A protein surface that mixes hydrocarbon with charged and hydrogen-bonding groups poses a double problem: a binder must cover the nonpolar parts while compensating the polar ones for the water they lose. The surface here belongs to a bacterial anaerobic ribonucleoside-triphosphate reductase activating protein.

Target sequence: MVLHYSHEQIVWQEVPGETSLAYTISGCPVGCKGCHSVDTWPKGSGQALTQDYLLARLMLYQDLISCVLFLGGEWQPHALLPLLRLAKEKGLKTCLYTGLDTVSGELQAELDYLKTGPWIAALGGLDSPNTNQRFVHLASGACLNQHFWRAP

The starting design is a helical minibinder of 67 residues: QDRRDQILMLQIIQYFAESKRVRRALEEYKGDPKKFLEAVFKVLSDEELEELEEYLKENEEFRARLR

Folding the sequences together gives this model.
């Protein structure tokens, strides 16, 4: 089984302190409405994100990025774990955005950063002080939510 | 300015990853975003520049929803 992604982009604020290559993973079992609805629709939609494909993309950005961000994908850990390990092997930090309150210890062992919490429109996202979401640096246990509130 | 140039360089690499012209500029100017951008903007057509602008706008809208 292989992950598929609907969107690849460079982001620089979504993992504080990192310049990240971000993948929005298709096939979310919750079917998030209001964001990426077309792109997260059916399982298997989007482009295949194989280890070979990811490696080629990472080599394009060698020494130019510091992190790989996965938005989703925790529902297929046997496909996600090898991608996290590949990024770490290439010297990059890893981050996962999930709508769950927690993920397995096996996944956490391969992550430098983790954002948890479902999207609740009334509470807003990480840029809201009232959000239910938490962004954590896992090795230290530090909550980094405050970094999303600071506007330049 | 260097940060904006670096980010734009990365976005161009992502959108134009299959372009030989962009790949050549990357190989030559990888460590110098300003020179990379100067080289790329000399070789992109007006149509390609319009495509890039549309791509950057779409990405910013998409990024705003990531939190």

All structures and outcomes described here come from prediction, and none has been measured. Each variant carries one substitution in the binder and is compared with the reference, the best design so far.

## Methionine at position 65

This variant puts methionine in place of Arg65, a helix 4 residue that grazes the target's Gly34, Cys35 and His36. Predicted binding does not move, and the substitution is not kept. Methionine finds no steady partner, although the binder's Arg3 gains a hydrogen bond to the backbone of target Trp12, and its Arg67 a salt bridge with target Glu14. Position 65 seems peripheral.

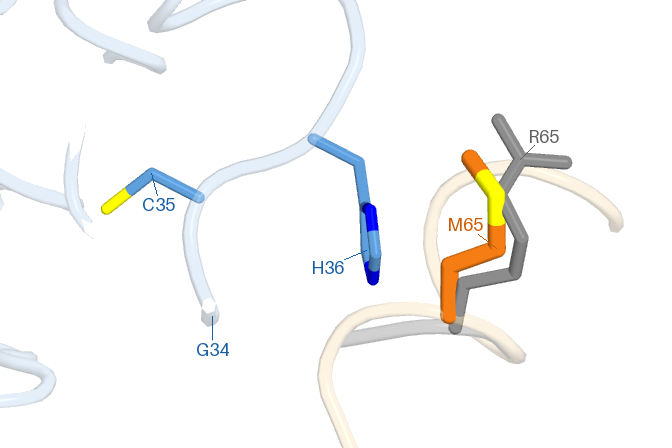
Methionine (orange) in place of Arg65 (gray), with target Gly34, Cys35 and His36 (blue). Throughout, dashed lines are the polar contacts of just the one model drawn; a bond that most other predictions lack is treated as absent in the text.

## Tyrosine at position 66

The binder's Leu66, in helix 4, rests against target Glu14 and Leu71. With tyrosine in its place, the prediction is weaker binding, so leucine stays. Tyrosine keeps the Leu71 contact and hydrogen-bonds to target Ser37, but neither it nor the binder's Arg63 packs against Glu14. The new bond apparently cannot repay the lost packing.

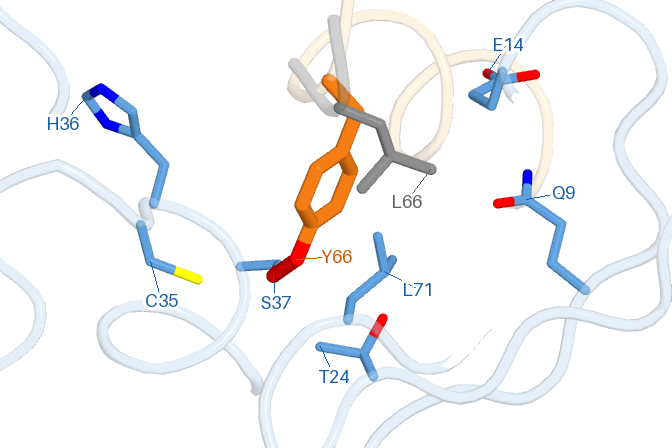
Tyrosine in place of Leu66, with target Glu14, Ser37 and Leu71.

## Leucine at position 23

Leucine in place of Arg23 alters a helix 2 residue that only brushes target Leu60. The variant is predicted to engage the target about as strongly as the reference and is set aside. Leucine makes the same glancing contact, probably too slight for a nonpolar side chain to exploit.

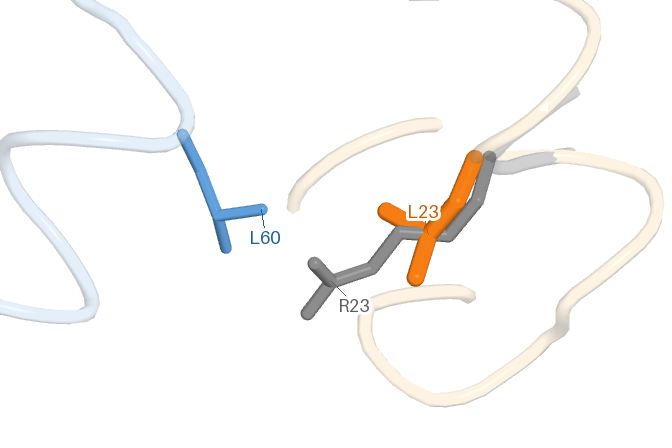
Leucine in place of Arg23, with target Leu60.

## Isoleucine at position 60

The binder's Glu60, in helix 4, lightly touches target Trp12. According to the model, isoleucine in its place probably lowers affinity, and glutamate is retained. Isoleucine makes no lasting contact, the binder's Asn59 loses its hydrogen bond to target His7, and its Arg63 and Leu66 lose packing against target Glu14. The cost seems indirect, perhaps arising from how the helix sits.

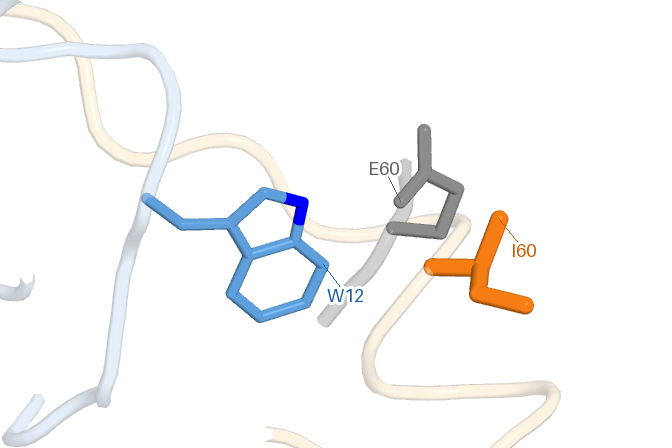
Isoleucine in place of Glu60, with target Trp12.

## Proline at position 10

The binder's Leu10, in helix 1, nestles among target Ile10, Tyr61, Leu64 and Ile65. Proline in its place is likely a large setback for predicted binding and is dropped. The model can no longer place the binder with confidence. Proline lacks the amide hydrogen that a helix needs, so it may distort the helix as well as remove leucine's packing.

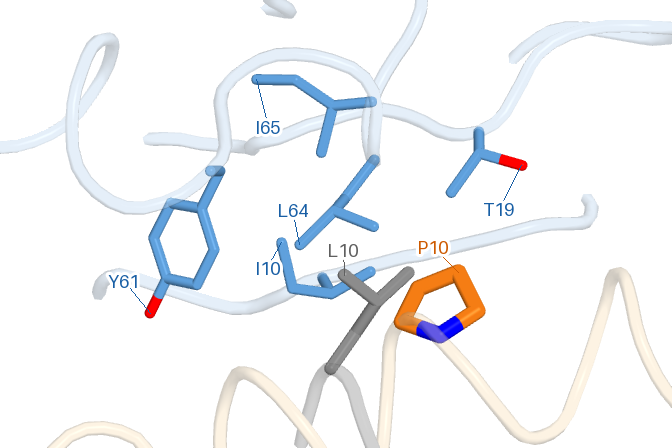
Proline in place of Leu10, with target Ile10, Tyr61, Leu64 and Ile65.

## Isoleucine at position 62

Isoleucine in place of Phe62 removes a helix 4 ring that lies against target His7 and Thr24. The modelled complex is likely about as tight as with the reference, which stands. Isoleucine retains only the His7 contact, suggesting that neither the ring nor its reach to Thr24 is essential.

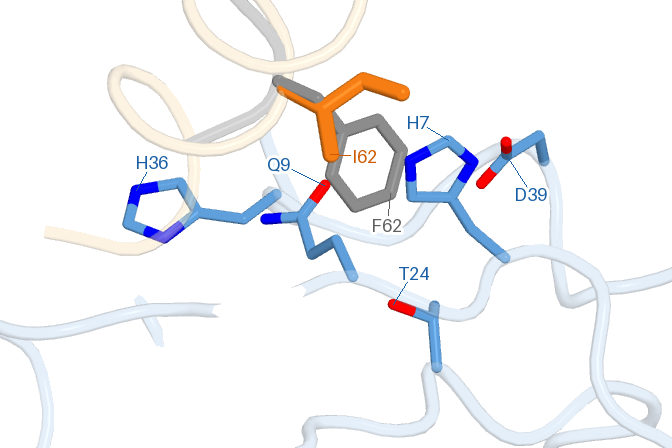
Isoleucine in place of Phe62, with target His7 and Thr24.

## Tryptophan at position 7

Tryptophan in place of Ile7 enlarges a helix 1 side chain that leans on target Trp12. The substitution is predicted to impair binding and is not adopted. The new ring still meets Trp12, but the binder's Arg63 no longer does, and its Leu10 loses target Ile65. The different shape may disturb the fit of neighbouring side chains.

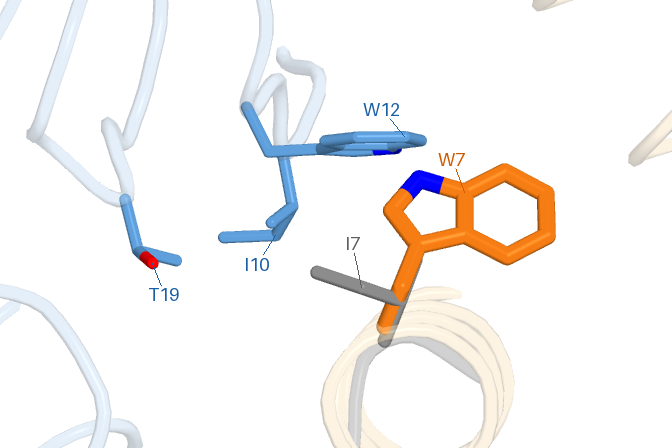
Tryptophan in place of Ile7, with target Ile10, Trp12 and Thr19.

## Threonine at position 66

Threonine in place of Leu66 shortens the side chain that meets target Glu14 and Leu71. The computed verdict is weaker binding, leaving the reference unchanged. Threonine only skims target Glu14 and Tyr97, and the binder's Arg63 again loses its packing against Glu14. A small polar residue probably underfills this space.

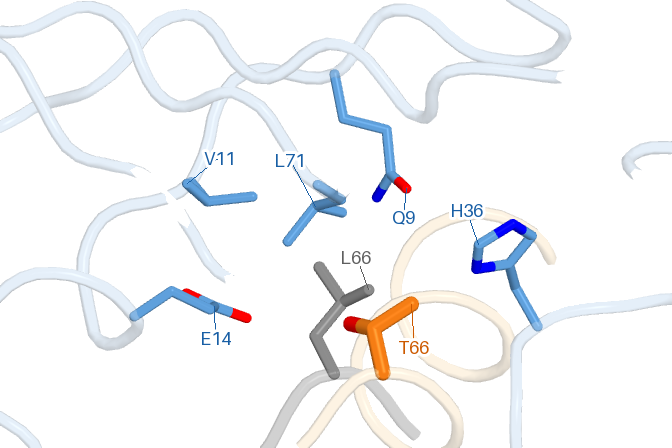
Threonine in place of Leu66, with target Glu14 and Leu71.

## Isoleucine at position 67

Arg67, the binder's terminal residue, makes only faint contact with target Glu14, Tyr97, Gly125, Leu126 and Phe148. With isoleucine in its place, the variant is predicted to engage the target more strongly and becomes the reference. Isoleucine settles against target Glu14, Leu126, Asp127 and Phe148, and its backbone hydrogen-bonds to that of Leu126. A compact hydrocarbon plausibly suits this partly nonpolar patch better than a flexible, charged chain.

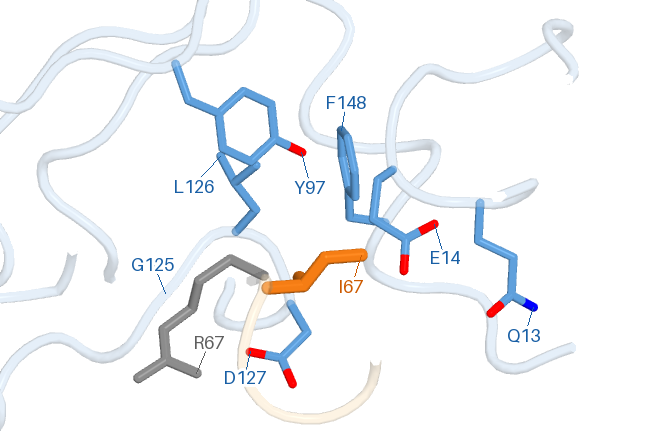
Isoleucine in place of Arg67, with target Glu14, Leu126, Asp127 and Phe148.

## Asparagine at position 14

The binder's Gln14, in helix 1, hydrogen-bonds to the side chain and backbone of target Glu8 and lies against Glu8 and Gln9. In the model, asparagine in its place probably boosts affinity greatly, and it joins Ile67 in the reference. Asparagine hydrogen-bonds to target Glu8 and Tyr61, so the shorter amide may fit better between them. The gain comes even though the binder's Asn59 loses a backbone hydrogen bond to target Gln9 and its Arg23 approaches the like-charged target Arg57.

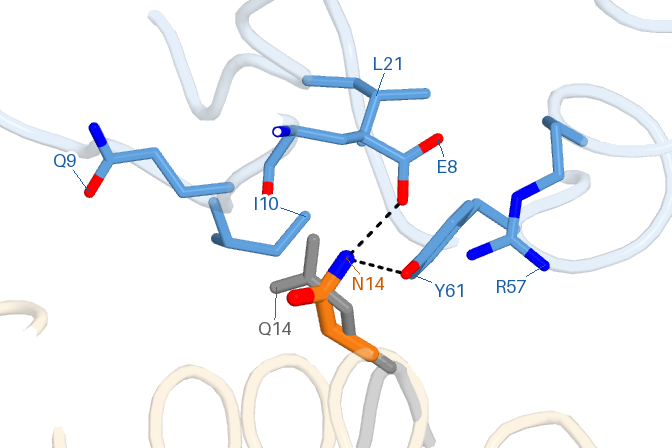
Asparagine in place of Gln14, with target Glu8, Gln9 and Tyr61.

## Methionine at position 13

The binder's Ile13, in helix 1, contacts target Leu60 and Tyr61. Methionine in its place is likely a setback for computed affinity and is not kept. It holds both contacts and adds target Leu64, while the binder's Leu10 loses target Ile65. Elsewhere the binder's Asn59 regains its backbone bond and its Arg23 leaves the like charge, so the contacts do not clearly explain the result.

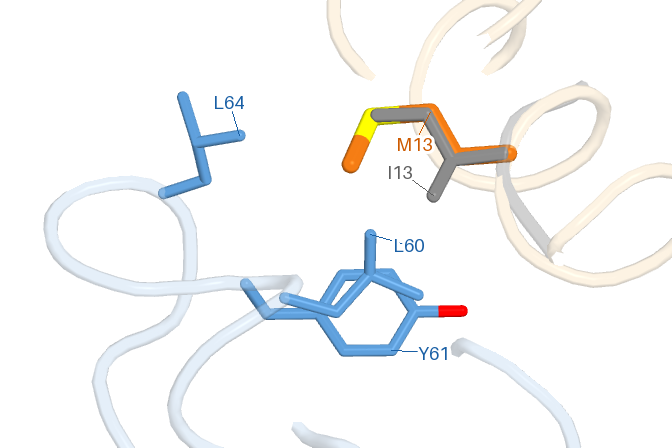
Methionine in place of Ile13, with target Leu60, Tyr61 and Leu64.

## Glutamine at position 3

Glutamine in place of Arg3 changes a helix 1 residue that hydrogen-bonds to target Thr19. The predicted complex is likely no tighter or looser, and arginine remains. Glutamine has no stable contact with the target, which suggests that the bond contributes little.

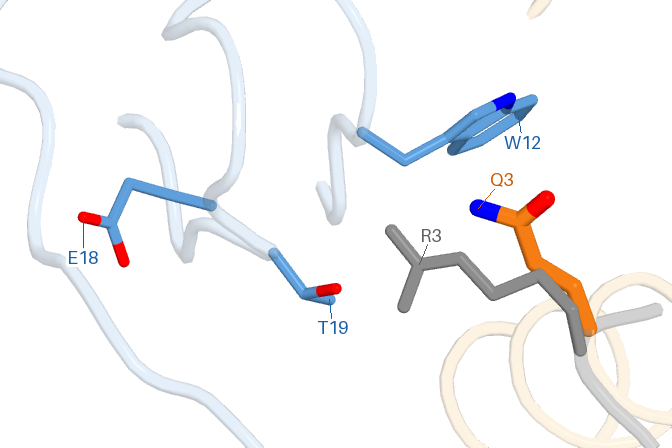
Glutamine in place of Arg3, with target Trp12, Glu18 and Thr19.

## Valine at position 10

Valine in place of Leu10 trims the side chain lodged among target Ile10, Tyr61, Leu64 and Ile65. It is predicted to impair binding severely and is discarded. Valine touches only target Ile10 and Trp12, and the binder shifts, its Asn14 losing the bond to target Glu8 and its Ile13 leaving target Leu60. Together with the proline result, this suggests that leucine's reach anchors helix 1.

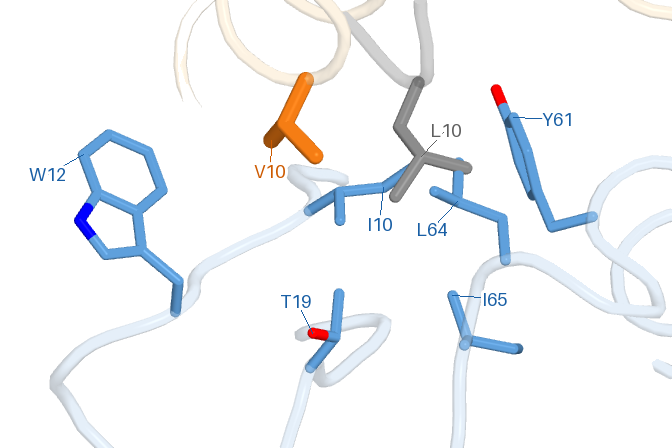
Valine in place of Leu10, with target Ile10, Trp12, Tyr61, Leu64 and Ile65.

## Arginine at position 66

Arginine in place of Leu66 brings a positive charge to the residue touching target Glu14 and Leu71. The prediction is much weaker binding, and leucine stays. Arginine forms no salt bridge with Glu14 and merely grazes target His36, while the binder's Ile67 loses its packing against target Leu126 and Asp127. A poor fit here seems to unseat the neighbour too.

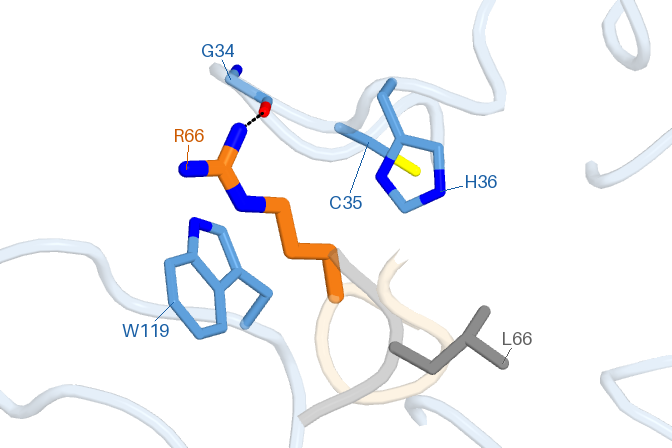
Arginine in place of Leu66, with the old binder laid onto the new pose and target Gly34, Cys35, His36 and Trp119 drawn.

## Glutamine at position 7

Glutamine in place of Ile7 puts an amide where hydrocarbon meets target Trp12. The variant is expected to engage the target far less strongly than the reference and is dropped. Glutamine still touches Trp12, but the binder moves, its Leu10 losing target Tyr61 and Ile65 and its Arg3 losing target Thr19. As with tryptophan, contact alone seems insufficient; isoleucine's shape may help hold the helix in register.

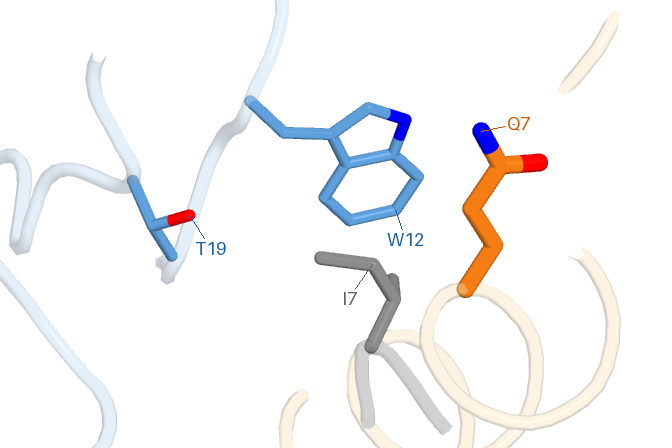
Glutamine in place of Ile7, with target Trp12 and Thr19.

## Tyrosine at position 66, beside Ile67

Tyrosine in place of Leu66, which contacts target Glu14 and Leu71, is now tried in the binder carrying Asn14 and Ile67. The modelled complex is likely looser, so the reference stands. Tyrosine again keeps Leu71 and loses Glu14, although the binder's Ile67 gains target Gln13. Every replacement tried here gives up close packing against Glu14, a plausible common cause.

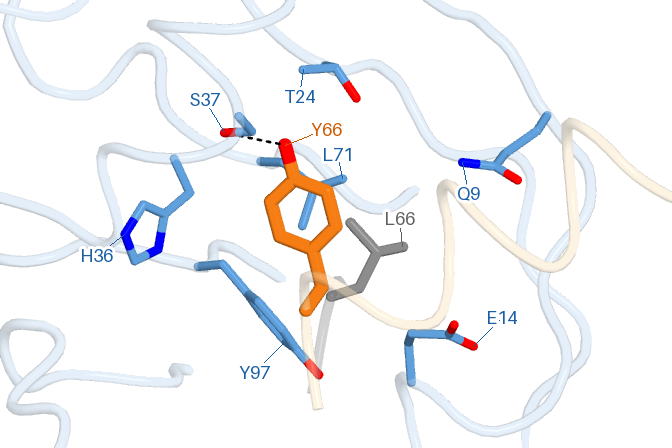
Tyrosine in place of Leu66, with target Glu14, Leu71 and Tyr97.

## What the target favors

The best design carries asparagine in place of Gln14 and isoleucine in place of Arg67: QDRRDQILMLQIINYFAESKRVRRALEEYKGDPKKFLEAVFKVLSDEELEELEEYLKENEEFRARLI

It is predicted to bind far better than the starting design, and its interface is modelled with confidence.

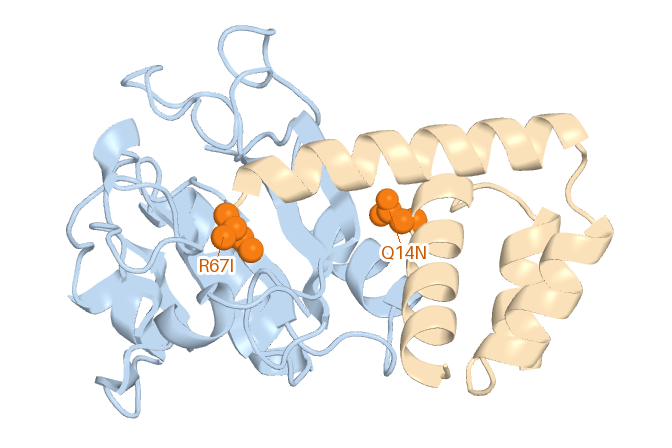
The final complex, with the target pale blue, the binder pale orange, and the binder's Asn14 and Ile67 as orange spheres.

The predictions favor aliphatic side chains of particular shapes in two regions. On binder helix 1, these are Ile7 against target Trp12, Leu10 among target Ile10, Tyr61, Leu64 and Ile65, and Ile13 against target Leu60 and Tyr61. At the binder's C-terminus, they are Leu66 against target Glu14 and Leu71, and Ile67 against target Leu126 and Phe148.

Among polar binder residues, the predictions favor a short amide at position 14, bridging target Glu8 and Tyr61, and glutamate over isoleucine at 60. The binder's Arg63 forms a salt bridge with target Glu14, though no variant tests it. Positions 3, 23, 62 and 65 tolerate the substitutions tried. The predictions disfavor proline or valine at 10, tryptophan or glutamine at 7, methionine at 13, and tyrosine, threonine or arginine at 66.